# Fitting a nanobody to the strands and loops of Asp3

The surface that this nanobody covered was a spread of beta strands bordered by loops, mixing hydrophobic patches with charged side chains. It belonged to the accessory secretory protein Asp3 from Lactococcus. Every structure and binding outcome here came from computation, and none from measurement.

The target: MDFDIIWNTSHINFYKHGAKIVYHSDRTVRFINNFFPSGATIVKWVSNALYQGERTLLQLPLLERGKHYRLITDFTCQPQDSVLIKMEFYERSGKLIGTCVLDGKGGDVTYPMDAYFYSISLINMGMRELNFRKIKLIHASKGTETA

The starting nanobody: QVQLQESGGGLVQPGSSLRLSCAASGFDFDKDDMHWVRQAPGKGPEWVSIIASNGGSTNYATSVKGRFSISRDNPSKTLYLQMNSLRPEDSAVYYCAREAKDYLNPNYFDGSYFYRGQGTQVTVSS

Predicted complex (target, then binder):
């Protein structure tokens, strides 16, 4: 499985107040906000939000319970280290059952056995500018154990 | 009413260790991700570390990674920051911060935001 998480012009779950956003033809998004509150969510994708609306555009792929995945980031932020990635896992009731926090380099994550749906959020840690292209989500079934 | 009380700061020499504590009350501590942030005089706030609500995932600012360790004890509603190999540039007021979320409706975009305490002063001087 190889899925590109993108921020196109139809995506609405992002922080708009005081933001300057430029959408480029190559799907790069330049997001600028100099007074954005620390801890606020920059942008969020959800795996099940589309069940009540149009299902023609998937934000996130379906994941297999207990399987290992890797997030590979294709974005930059200024200053460096000013954006965290948060994955949140939910059971069917909507109860949060797990959280994985990654830095802007991405990393490995396991989809919990009890998860029914999930979200991915970018969290502001002092960011002034974000140049976002995508986050790639792949299987980590060949997990490389570095000695 | 949400209350956060930091303690454990002080004046120490470079290379020293300190352990900060944050006592929490007035909210369901074990449901919220918790953070440490710091602010030096004349500078903006700098994020330091995060720990997930169940303690299962942590992350750190590059400037402190490998030296600082965040932990939490949910039964006692206490957040900790172990600071080792302290440097003069670590001098700041340190705040614990609660990240509030509406977890009952994960499909809506919400404005997560911090509640923080009064802070505890850490001064590292030679």

Numbering ran sequentially along each chain, without an antibody scheme. The binder's CDR2 lay along the target's strand from Thr99 to Val101, while CDR3 reached the target's loops around Tyr15 and Ser38. Each round mutated the current lead, initially the starting nanobody.

## CDR3 and the target's aromatic loop

Round one put asparagine in place of Ser57, isoleucine in place of Phe109 and arginine in place of Asp110. The variant seemed, in prediction, to bind far less strongly than the current lead. The binder's Ser57 had hydrogen-bonded to the backbone of target Val101, and its Phe109 had rested against target Asn13, Phe14, Tyr15 and Thr41. The variant had no reliable placement, and no single mutation could be blamed.

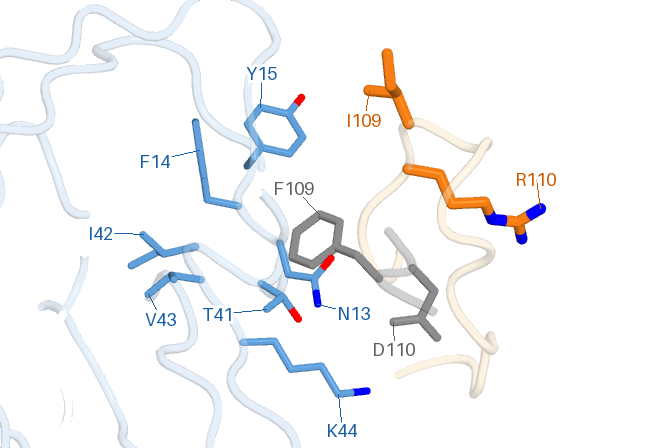
Isoleucine in place of Phe109 and arginine in place of Asp110, overlaid on the earlier pose near target Tyr15 and Lys44, with old side chains gray, new ones orange and target residues blue. Dashes in these pictures mark polar contacts in a single prediction; the text counts only contacts that most of the models share.

In round two, asparagine in place of Ser57, leucine in place of Tyr103 and threonine in place of Asp110 made predicted binding far weaker. Of these binder residues, only Ser57 had held steady contacts. That made it a suspect, although the new complex was too uncertain to confirm it.

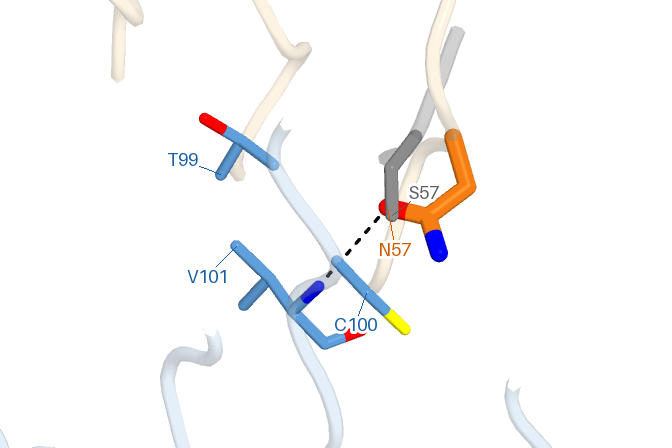
Asparagine in place of Ser57, beside target Thr99, Cys100 and Val101.

Round three changed CDR3: histidine in place of Lys101, aspartate in place of Phe109 and leucine in place of Phe114. The computed outcome was essentially no change, and the current lead stayed. Histidine only grazed target Glu88, where lysine had formed a salt bridge, and aspartate found no steady partner. Leucine preserved the packing against target Ser38 and Gly39. The binder also shifted, but the contacts did not explain why the losses cost so little.

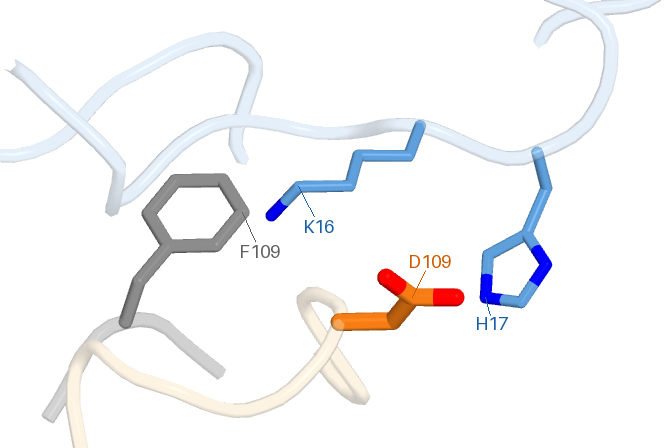
Aspartate in place of Phe109 near target Lys16 and His17, with the old binder overlaid on the new pose.

The fourth variant, with aspartate in place of Phe109 and glycine in place of Ser112, was expected to bind more weakly than the current lead. The serine had only brushed target Gly39, Ala40 and Thr41. No dependable pose emerged, but trading a well-packed ring for a small, charged group was a plausible cost.

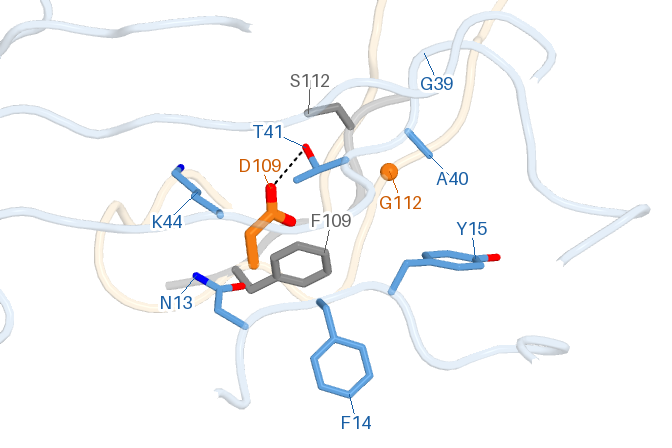
Aspartate in place of Phe109 and glycine in place of Ser112, near target Tyr15, Gly39 and Thr41.

With glycine in place of Asn107 and aspartate in place of Phe109, the fifth variant appeared in the model to bind less strongly. The asparagine had lain at the fringe of target Asn13, Val46 and Asn48. The new contacts were uncertain, but the missing ring again seemed the likelier cause.

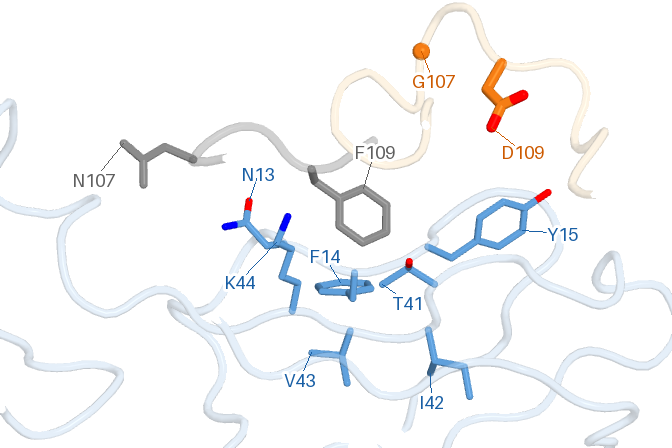
Glycine in place of Asn107 and aspartate in place of Phe109, overlaid on the earlier pose near target Asn13, Phe14 and Tyr15.

## CDR2, CDR3 and the target's strands

In round six, asparagine in place of Ala52, aspartate in place of Asn107 and leucine in place of Phe109 weakened modelled binding greatly. The binder's small Ala52 had fitted against target Thr99. Crowding there may have compounded the loss of the ring, though there was no trustworthy structure to check.

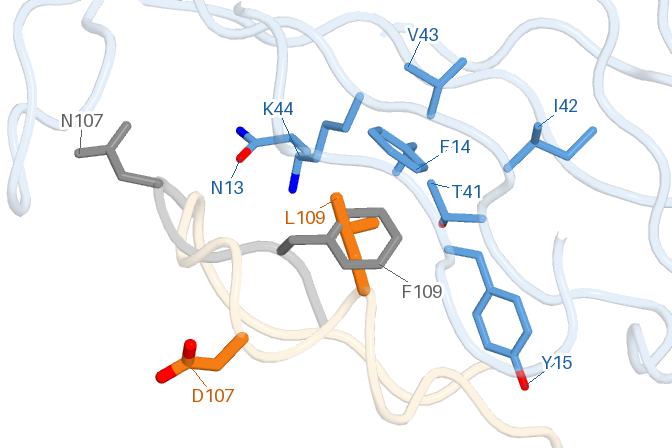
Leucine in place of Phe109 and aspartate in place of Asn107, near target Asn13, Tyr15 and Lys44.

Round seven altered CDR2: arginine in place of Ile50 and tyrosine in place of Asn54. The predicted result was a steep decline. The binder's Ile50 had nestled against target Leu84 and Val101, while its Asn54 had no steady partner. The variant could not be placed with confidence. Arginine probably suited that hydrophobic patch poorly, especially with target Lys86 nearby, though the tyrosine may also have hurt.

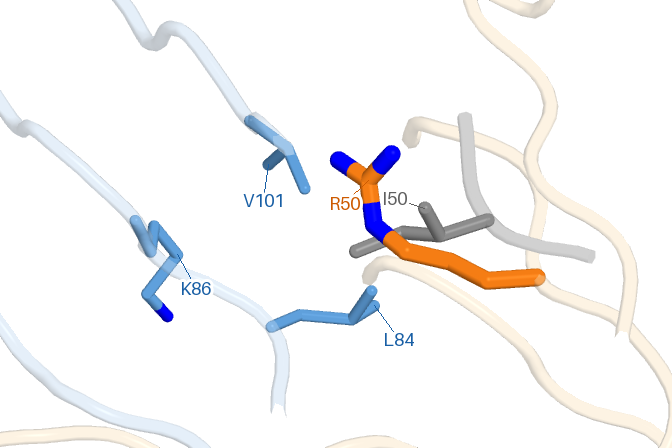
Arginine in place of Ile50, beside target Leu84, Lys86 and Val101.

The eighth variant, carrying arginine in place of Lys101 and aspartate in place of Phe109, was predicted to show weaker binding. The lysine had paired with target Glu88 while sitting near the like-charged target Lys86. Arginine conserved the charge, so suspicion again fell on the aspartate, although the pose was unresolved.

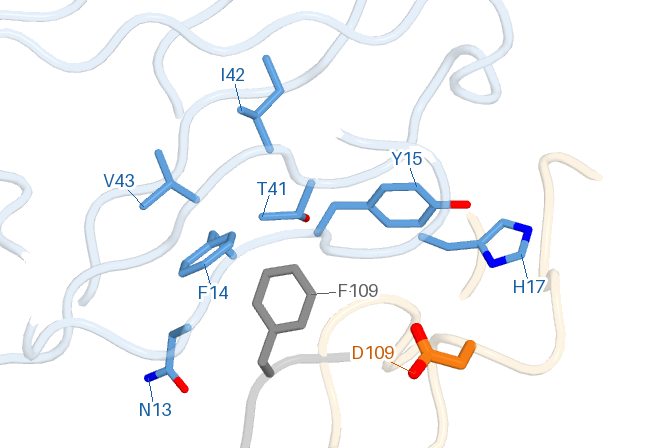
Aspartate in place of Phe109, overlaid on the earlier pose near target Phe14, Tyr15 and His17.

Round nine tried tyrosine in place of Lys101 and isoleucine in place of Ser112, and the computed binding looked far weaker than the current lead's. No convincing complex formed. Tyrosine could not supply the salt bridge to target Glu88, but round three had tolerated that loss, so added bulk at either position was a reasonable guess.

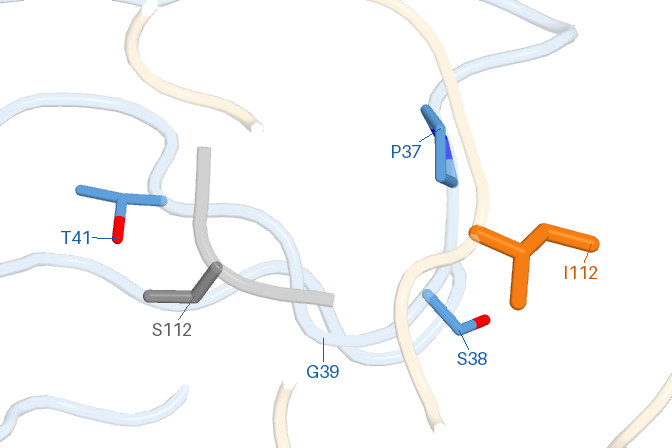
Isoleucine in place of Ser112, overlaid on the earlier pose near target Ser38, Gly39 and Thr41.

In round ten, isoleucine in place of Asn54 and glycine in place of Ser112 made predicted binding far stronger. Where asparagine had made no lasting contact, isoleucine packed against target Leu96, Ile97 and Gly98, and its backbone hydrogen-bonded to that of target Thr99. Glycine merely skimmed target Gly39 and Ala40. Burying a hydrophobic patch was the likeliest explanation, though neither mutation was tested alone. Both went forward in the new lead.

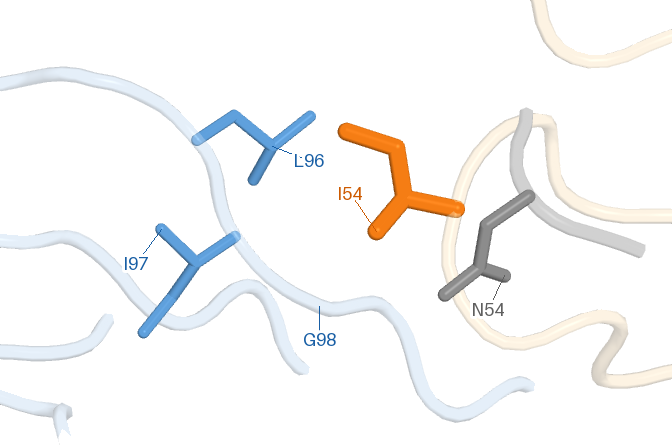
Isoleucine in place of Asn54, beside target Leu96, Ile97 and Gly98.

## CDR1, CDR3 and the target's loops

Round eleven introduced aspartate in place of Lys31 and valine in place of Phe109. The modelled outcome was a decline. Binder position 31, in CDR1, had no steady contact before or after. In the current lead, the phenylalanine had touched target Asn13, Thr41 and Lys44, whereas valine reached only target Tyr15, presumably being too small to span the patch.

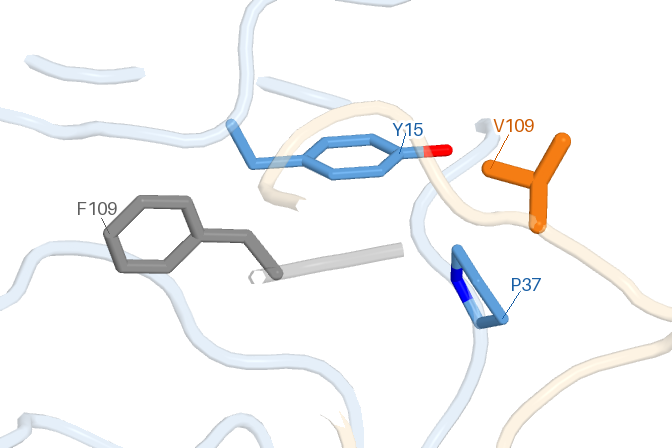
Valine in place of Phe109 near target Tyr15 and Pro37, with the old binder overlaid on the new pose.

The twelfth variant, with aspartate in place of Lys31, aspartate in place of Gly111 and leucine in place of Phe114, was expected to bind more strongly. The binder's Asp111 gained packing against target Tyr15, which glycine had lacked. Leucine retained the packing against target Ser38 and Gly39 and the backbone hydrogen bond with that serine, while binder Asp31 remained unengaged. The added contact may have helped, but credit could not be divided. This variant became the current lead.

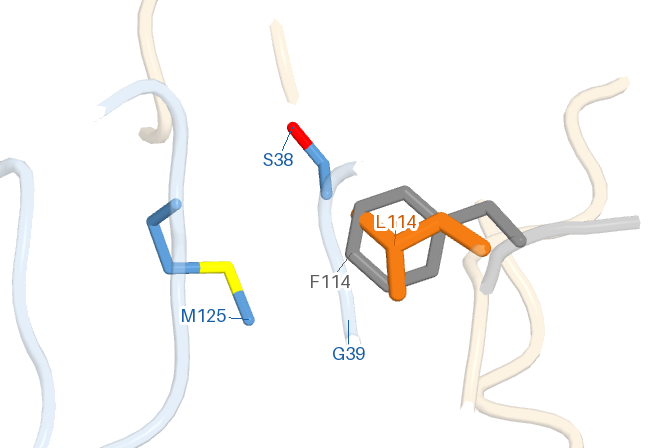
Leucine in place of Phe114, beside target Ser38, Gly39 and Met125.

## Around the target's Lys44

With valine in place of Ile54, histidine in place of Lys101 and glycine in place of Asn107, the thirteenth variant seemed by computation to bind about as strongly as the current lead, which stayed. Valine covered the same patch as isoleucine and regained a backbone hydrogen bond to target Thr99 that the current lead lacked. The salt bridge to target Glu88 vanished, as did the hydrogen bond from binder Pro106 to target Lys44, and glycine made only glancing contacts. Gains and losses may have balanced.

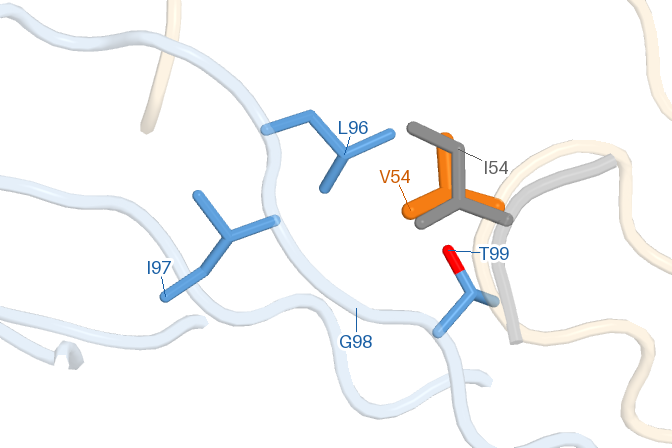
Valine in place of Ile54, beside target Leu96 through Thr99.

In round fourteen, asparagine in place of Ser57, asparagine in place of Pro106 and arginine in place of Phe109 made computed binding far weaker. The binder's Asn57 kept the hydrogen bond to target Val101, softening the earlier suspicion. The proline's grip on target Lys44, Tyr90 and Phe117 disappeared, and arginine traded the ring's packing for probable repulsion from target Lys16. The binder shifted, also losing its packing against target Gly98 and its salt bridge to target Glu88.

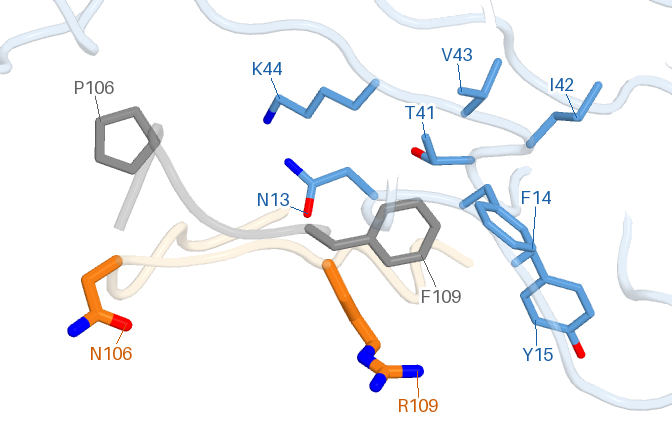
Arginine in place of Phe109 and asparagine in place of Pro106, near target Tyr15, Thr41 and Lys44.

Round fifteen brought glutamate in place of Asp110 and alanine in place of Tyr113. Predicted binding declined. In the current lead, the aspartate had formed a salt bridge with target Lys44 and a backbone hydrogen bond to target Thr41. Glutamate lost both and lay near the like-charged target Glu88, suggesting that length mattered as well as charge. Alanine trimmed the tyrosine's light contacts around target Ser38.

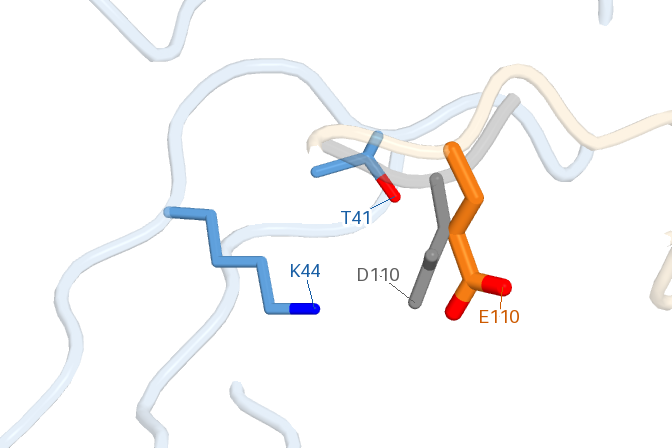
Glutamate in place of Asp110, near target Thr41 and Lys44.

The sixteenth variant, with valine in place of Asn107 and alanine in place of Tyr113, was expected to show weaker binding. Valine gained packing against target Tyr51, and alanine still brushed target Ser38 through Ala40, so the contacts offered little explanation. Since both variants lacking the binder's Tyr113 declined, its ring may have supported the shape of CDR3.

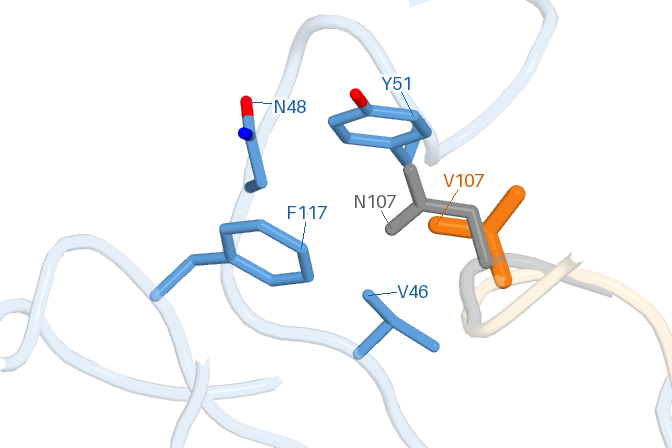
Valine in place of Asn107, near target Val46, Asn48, Tyr51 and Phe117.

## The whole interface

The best design came from round twelve and was predicted to bind far more strongly than the start. It carried aspartate in place of both Lys31 and Gly111, isoleucine in place of Asn54, glycine in place of Ser112 and leucine in place of Phe114.

Its sequence: QVQLQESGGGLVQPGSSLRLSCAASGFDFDDDDMHWVRQAPGKGPEWVSIIASIGGSTNYATSVKGRFSISRDNPSKTLYLQMNSLRPEDSAVYYCAREAKDYLNPNYFDDGYLYRGQGTQVTVSS

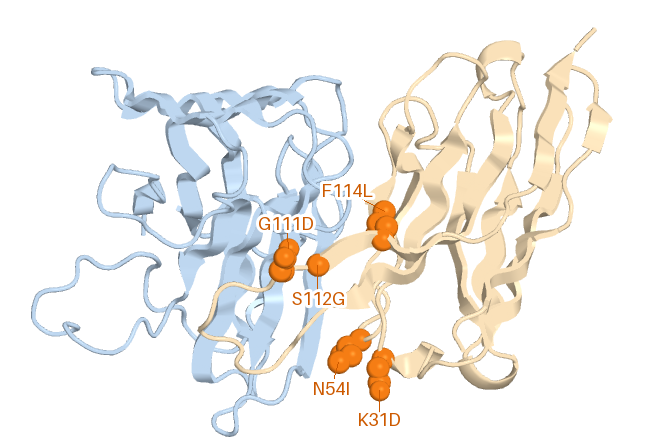
The final complex, with the target pale blue, the binder pale orange and the side chains that differed from the start as orange spheres.

In the binder's CDR2, the predictions favored a branched hydrophobic residue at 54, isoleucine or valine, against target Leu96 through Gly98, alongside hydrophobic Ile50 and small residues at 52 and 57. In CDR3, they favored Pro106 against the target's aromatic rings, Phe109 and Asp111 by target Tyr15, and the short acid Asp110 by target Lys44. Glycine at 112, tyrosine at 113 and leucine or phenylalanine at 114 completed that loop. The salt bridges from binder Asp33 and Glu99 to target Lys86 persisted, as did the packing of framework Trp47 against target Leu84 and Met125, but none was tested.

The predictions generally disfavored variants that replaced the binder's Phe109, Pro106 or Tyr113, lengthened Asp110, or put charge at 50 or bulk at 112. Because mutations always came together, each of these preferences remained an inference.